The starting design was a 120-residue nanobody directed against a predicted ATPase from Bordetella, possibly a single domain of that protein. It sat against a largely helical surface, which it contacted with all three CDR loops.

Target sequence: MSARDEFRKALILLDHGKLGCGEDTLKKAIDMAKQESDPVSLVQALVCLGDLFCETGRPAKARPLLAEALDEQQSCEAQYDDLLAEEFGRARQLCGEQGWAVR

Starting nanobody: QVQLQESGGGLVQAGGSLRLSCAASGSSGRIFYAGWYRQAPGKQRELVAAIRFNGSINYANSVKGRFTISRDNAANTVYLQMNSLKPEDTAVYYCNVKVAVSETEARSYWGQGTQVTVSS

This is the structural model for those sequences.
């Protein structure tokens, strides 16, 4: 199983309202993406989990995840900016709604 | 308890347009997932369009380019703009939304259905 597969599994769980299982699966996908050195799956899972925390009234837990996703943008330069444009945009939007500074 | 009010259905000529609305009330929770489904007589209910948790939008192949799903978070309302309607689009259309009820669960709510009839 790849981090990409685990992330897709998490989205299915969330679509069915299984938020707890989705959260656990996203955490697993993050760990796998780091082990695989897969920045695309990493950013996708970080932003999705951060979004979940914001949407369920847990913004303090979202902050480090969104910060890490935006740090990955800087580390990857332009290589993934088009592919992950929606994810980076969403991360900045969520931080802005919370009043958190972003780079 | 969330209540859904669907509107915008009716009878229309082929090639015409309709806009369906689905207004949610009775909850302070955010609409977490929004979708439109349809069921024609003798057929299974099928997904028409959905806005998923991560903001991505999925369309059934049969409606791509003709239908547009959107939502207004301030009004807690989901829309389906249906253009270039065909007789094959005739069905009862159902709104489905999911709203988080705890940190671990979202609850699904369905509209009562609105009839769309497209005549040739």
């Amino acid at each position: 199983m790849s981090a990409r597969d685990e992330f897709r599994k998490a989205l299915i769980l969330l679509d069915h309202g299984k938020l707890g299982c989705g959260e656990d699966t996203l955490k697993k996908a993050i760990d796998m993406a780091k082990q695989e050195s897969d920045p695309v799956s990493l950013v996708q899972a970080l932003v999705c989990l951060g979004d979940l925390f914001c949407e369920t009234g847990r913004p303090a837990k979202a902050r480090p995840l969104l910060a890490e996703a935006l740090d990955e943008q800087q580390s990857c330069e332009a290589q993934y900016d088009d592919l992950l444009a929606e994810e980076f945009g969403r991360a900045r939007q969520l931080c802005g709604e919370q009043g958190w500074a972003v780079r | 308890q969330v209540q859904l009010q669907e509107s915008g259905g009716g009878l229309v000529q082929a090639g015409g347009s309709l806009r369906l609305s689905c207004a949610a009330s009775g909850s302070s929770g955010r609409i977490f997932y929004a979708g439109w489904y349809r069921q024609a007589p003798g057929k299974q209910r099928e997904l028409v369009a959905a806005i998923r948790f991560n903001g991505s939008i999925n369309y059934a192949n049969s409606v791509k380019g003709r239908f547009t799903i959107s939502r207004d978070n301030a009004a807690n309302t989901v829309y389906l703009q249906m253009n270039s309607l065909k007789p094959e689009d005739t069905a009862v259309y159902y709104c489905n939304v999911k709203v988080a009820v705890s940190e671990t669960e979202a609850r699904s709510y369905w509209g009562q259905g609105t009839q769309v009839t497209v005549s040739s």

Residues were numbered sequentially along each chain, not by an antibody scheme. All structures and binding effects described here were computed estimates, which only experiment could confirm.

The nanobody's F32 (CDR1) packed against target L14, L19 and L52, and its F53 (CDR2) against L14, C48, D51, L52 and E55. Nearby, its N54 rested on target L11. Nanobody R30, R52 and E103 formed salt bridges with target E55, D15 and R58, respectively, and nanobody K98 lay against D15 and H16. In CDR3, the backbone of T104 hydrogen-bonded to that of target L19 and G20, and the backbone of A106 to that of G17. Every mutation was made in the nanobody, and each mutant was compared with the baseline, the best design up to that point.

Provided R30K, T104P and A106S were present, the nanobody's hold on the target was predicted to loosen greatly. No reliable bound structure emerged. The original residues had supplied the salt bridge to target E55 and the backbone bonds to G17, L19 and G20. Proline lacks an amide hydrogen and may have disrupted that pairing, although its effect was not isolated.

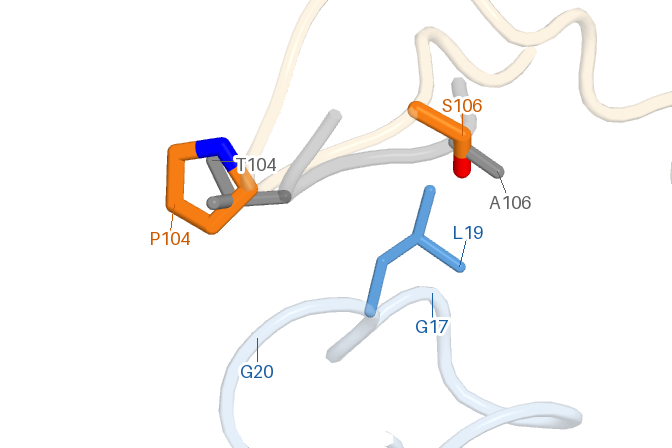
T104P and A106S beside target G17, L19 and G20, with old side chains in gray, new ones in orange and target residues in blue. Throughout, dashed lines are the polar contacts of just the one model drawn; the text goes by what most predictions agree on, which may be fewer bonds.

With N54M and A100I in place, predicted binding was stronger than for the baseline. In CDR2, methionine gave up asparagine's contact with target L11 and settled against C48 and D51. In CDR3, isoleucine packed against target L19, E55 and T56, where alanine had only grazed L19 and T56. Either larger nonpolar side chain could have helped by filling space at the interface. Both mutations entered the baseline.

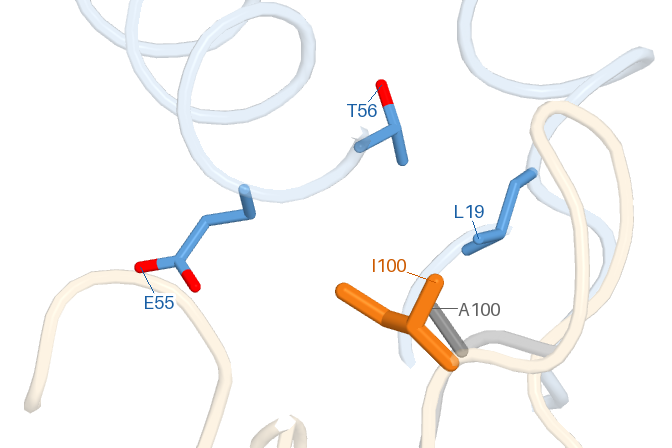
A100I with target L19, E55 and T56.

The E105M/A106T mutant was predicted to be a much weaker binder than the baseline. Position 105 made little contact with either side chain. Threonine at 106 lay against target G17 and L19 but lacked alanine's backbone bond to G17, and nanobody F32 shifted from its leucine partners to G17. A branched residue at 106 may have altered how the nanobody was seated.

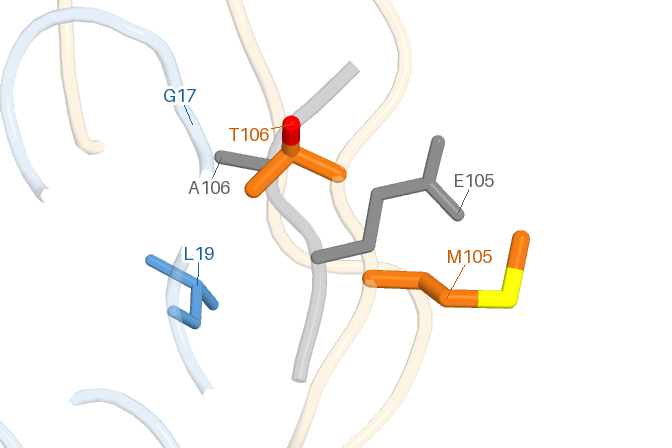
A106T and E105M near target G17 and L19.

When R52H and T104Y were applied, binding was expected to weaken. Histidine, shorter than arginine and mostly uncharged, lost the salt bridge and only brushed target D15. Tyrosine kept the backbone bonds at 104 but no longer packed on target G20. Nanobody K98 also left H16, and nanobody R71 approached the like-charged target R90, so several changes could have contributed.

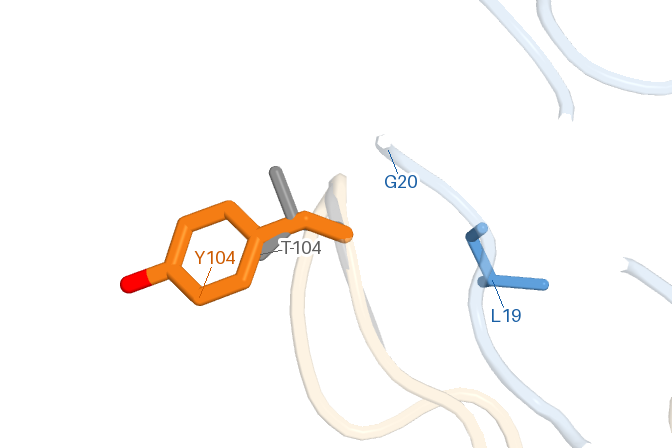
T104Y next to target L19 and G20.

Provided S56R and T104E were present, the modelled hold on the target tightened greatly. Serine 56 in CDR2 had made no lasting contact, whereas arginine reached target D15 and formed a salt bridge. Glutamate at 104 preserved threonine's backbone bonds and its packing on target G20. The new charge pair was the most visible explanation, but the mutations were not tested separately. Both were carried forward.

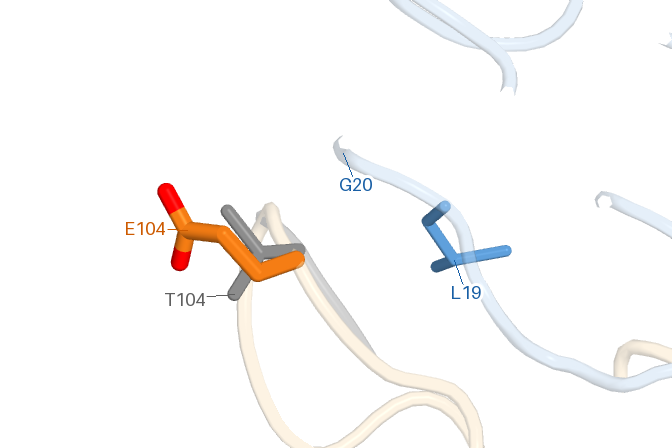
T104E alongside target L19 and G20.

With F53Y and A106M in place, predicted binding was far weaker than for the baseline. The complex could not be modelled with confidence. F53 had nestled among target L14, C48, D51 and L52, and A106 had bonded to G17 while touching L19. An added hydroxyl at the first site or a longer chain at the second may have been hard to accommodate.

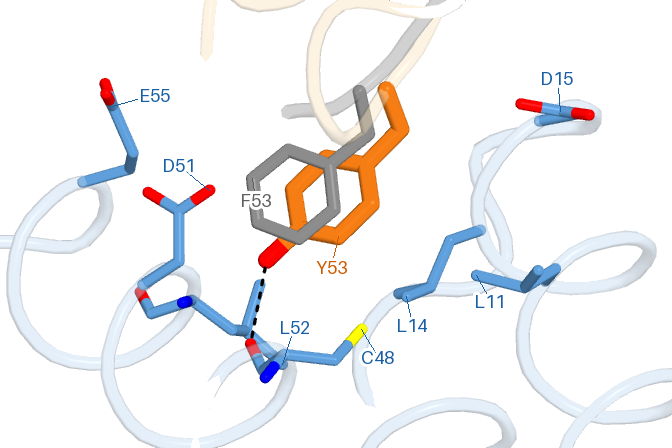
F53Y among target residues including L14, C48, D51 and L52.

The R30L/F32L/E104R mutant was computed to bind more weakly than the baseline. Leucine at 30 could not replace the salt bridge to target E55. Leucine at 32 only skimmed target L14, L19 and E55, where the phenylalanine ring had packed on the leucines. Arginine at 104 retained the contacts with L19 and G20, which pointed toward the CDR1 losses without excluding a cost from the charge reversal.

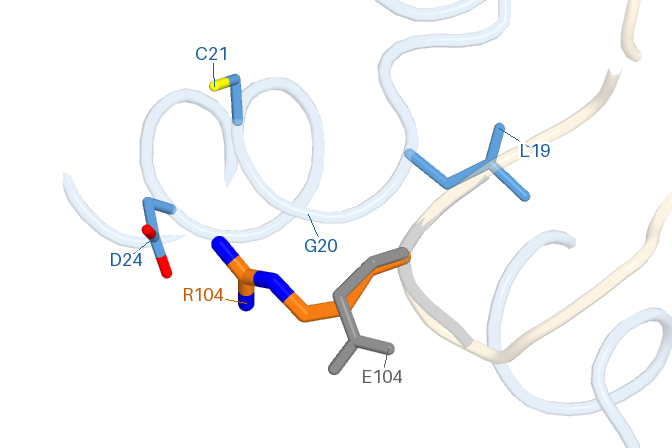
E104R with target L19, G20, C21 and D24.

When R52Q, F53W and A106T were applied, binding was predicted to weaken sharply. Glutamine reduced the salt bridge with target D15 to a hydrogen bond. Tryptophan kept L14 and L52, traded C48 for L19, and hydrogen-bonded to D51 and, through its backbone, to D15. Threonine still bonded to target G17, though no longer backbone to backbone. Nanobody F32 again left its leucine partners, and the added polar contacts apparently did not compensate.

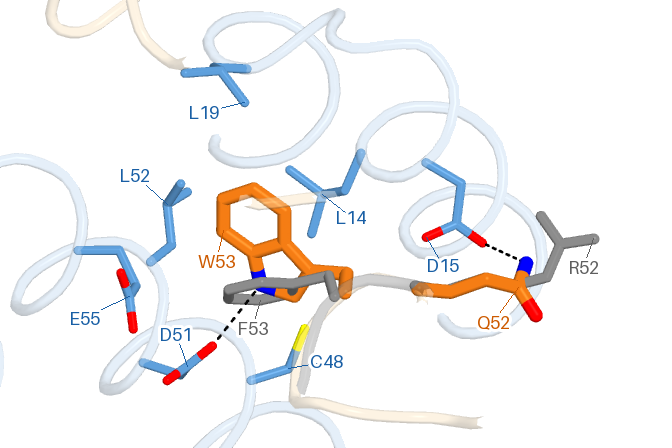
F53W and R52Q with target residues including L14, D15, L19, D51 and L52.

Provided E103Y, E104S and A106V were present, the nanobody's grip was expected to slacken greatly. Tyrosine lay against target T56 and R58 but could not form glutamate's salt bridge. Serine at 104 lost steady contact with the target, and valine touched G17 and L19 without the backbone bond. Nanobody F32 also lost L14 and L52. The CDR3 backbone thus appeared to have come unpaired from the target.

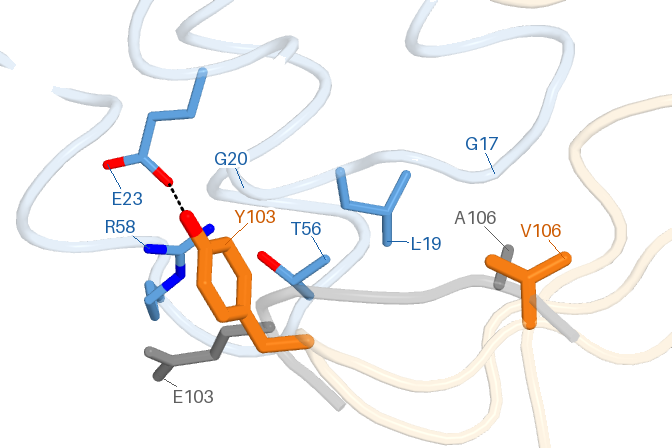
E103Y and A106V near target G17, L19, T56 and R58.

With Y33S, K98H and V99L in place, modelled binding was stronger than for the baseline. Serine lost tyrosine's marginal contact with target D15, histidine only grazed D15, H16 and G17 where lysine had packed on the first two, and position 99 made no steady contact in either form. Nanobody R30 gained a hydrogen bond to the backbone of target E55. The contacts at the mutated sites did not explain the gain, which may have been indirect. All three mutations joined the baseline.

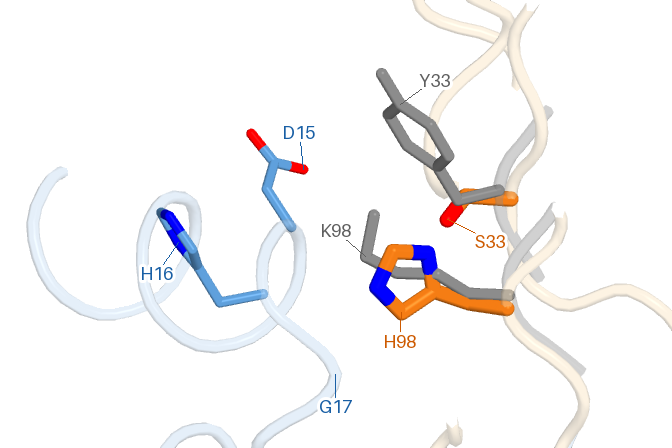
K98H and Y33S near target D15, H16 and G17.

The F53Y/M54T/E103H mutant was a far weaker binder than the baseline in the prediction. Tyrosine kept target L14 and C48 but lost D51, L52 and E55. Threonine made only glancing contacts in place of methionine's packing on C48 and D51, and histidine touched target R58 without a salt bridge. Nanobody R56 also lost its bridge to D15, suggesting that both packing and charge pairing had suffered.

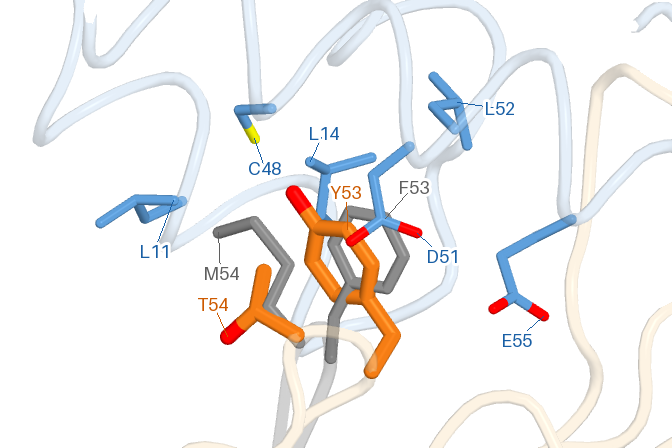
F53Y and M54T with target residues including L14, C48, D51, L52 and E55.

When M54H, E105H and A106Q were applied, computed binding weakened greatly. Histidine at 54 retained target C48 and D51, added V47 and hydrogen-bonded to D51, while position 105 remained peripheral. Glutamine at 106 lost the backbone bond to target G17. Nanobody E104 lost its bond to G20, and R30 its bond to the E55 backbone. These losses plausibly outweighed the new CDR2 contacts.

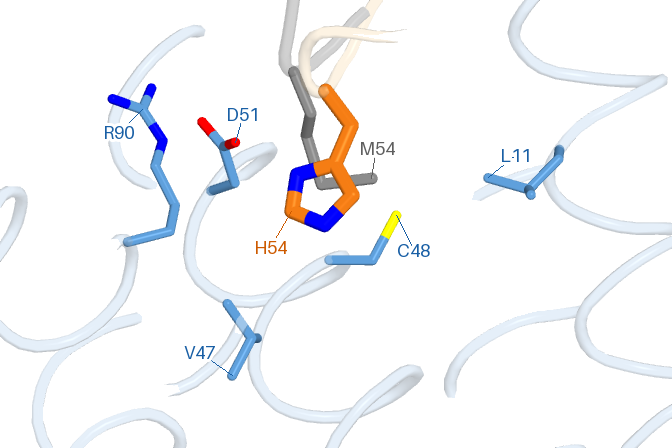
M54H with target residues including V47, C48 and D51.

Provided M54K, I100H and A106I were present, the predicted hold became much looser. No dependable binding arrangement was found. The mutations put charged or polar groups where M54 had packed on target C48 and D51 and I100 on E55, and added branched bulk beside G17 and L19. Their separate effects could not be resolved.

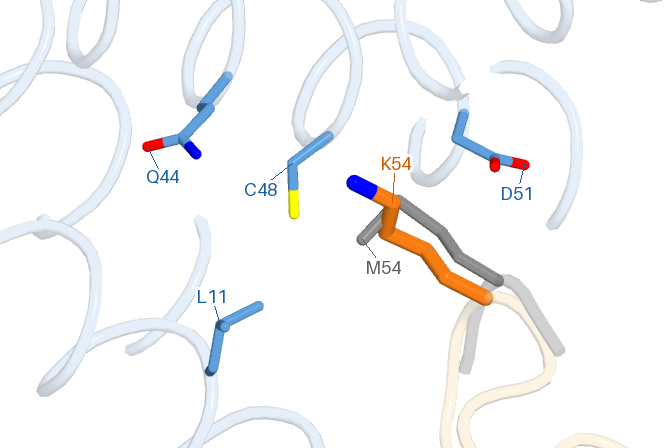
M54K near target L11, Q44, C48 and D51.

With F32Y and R56H in place, binding was predicted to be weaker than for the baseline. Tyrosine kept target L14 and L19 and hydrogen-bonded to the L14 backbone, but lost L52. Histidine gave up the salt bridge to D15 and merely brushed target E86, and nanobody F53 lost E55. The new hydrogen bond seemed a poor exchange for the packing and the charge pair.

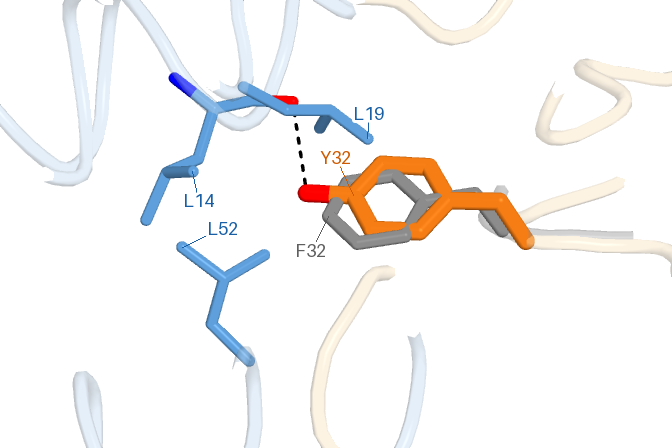
F32Y against target L14, L19 and L52.

The F32I/F53A/E103D mutant was modelled as a much weaker binder than the baseline. Isoleucine retained only target L19. Alanine touched L14 and bonded to D15 through its backbone, but vacated C48, D51, L52 and E55. Aspartate preserved the salt bridge with target R58, making removal of the aromatic rings the likelier cause.

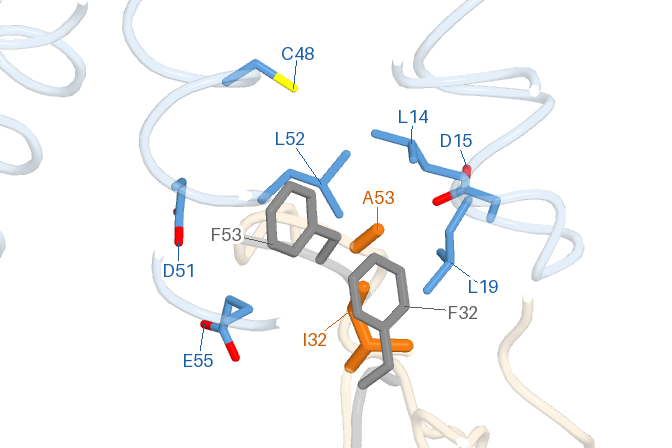
F53A and F32I with target residues including L14, L19, C48 and L52.

When R30E and A106K were applied, binding was expected to weaken severely. No credible complex was obtained. R30E put a negative charge where arginine had paired with target E55, and A106K put a long, charged chain where alanine had fitted beside G17 and L19. Repulsion, crowding or both could have been responsible.

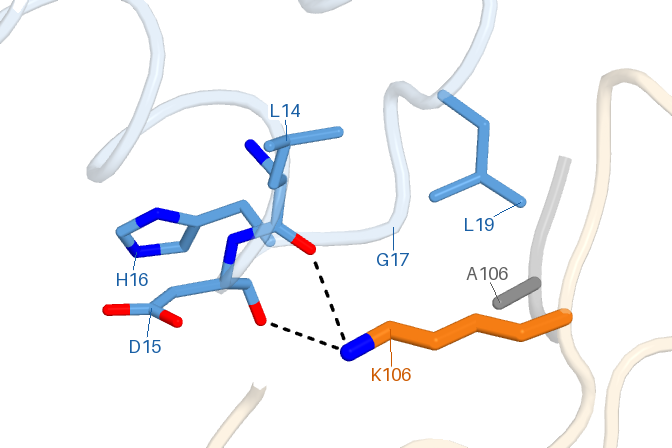
A106K near target residues including H16, G17 and L19.

The best design overall carried Y33S, N54M, S56R, K98H, V99L, A100I and T104E. It was predicted to bind far better than the starting nanobody, and its interface was modelled with confidence.

Final nanobody: QVQLQESGGGLVQAGGSLRLSCAASGSSGRIFSAGWYRQAPGKQRELVAAIRFMGRINYANSVKGRFTISRDNAANTVYLQMNSLKPEDTAVYYCNVHLIVSEEEARSYWGQGTQVTVSS

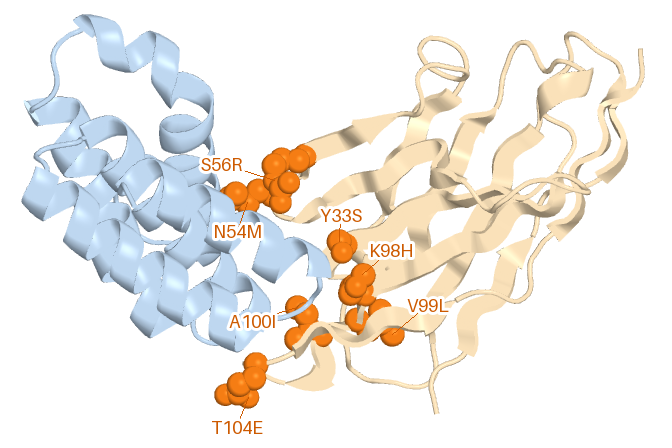
The final complex, with the target in pale blue, the nanobody in pale orange and side chains that differ from the start as orange spheres.

Overall, the predictions favored phenylalanine at nanobody positions 32 and 53, covering the hydrophobic patch formed by target L14, L19, C48 and L52. Flanking nonpolar residues, M54 against target C48 and D51 and I100 against E55, extended this packing. Around it, the favored charges complemented the target: arginine at 30 for E55, arginines at 52 and 56 by D15 (R56 held the final salt bridge), and an acidic residue at 103 for R58. CDR3 was best kept paired with the backbone of target G17, L19 and G20, using glutamate at 104 and alanine at 106.

The predictions disfavored replacing either phenylalanine, even with another aromatic residue, removing or reversing the paired charges, and enlarging position 106. Every mutant that replaced A106 was predicted to bind far worse, even when new hydrogen bonds appeared elsewhere. Because all mutations were made in combination, these preferences were inferred from recurring patterns and were not established for any single residue.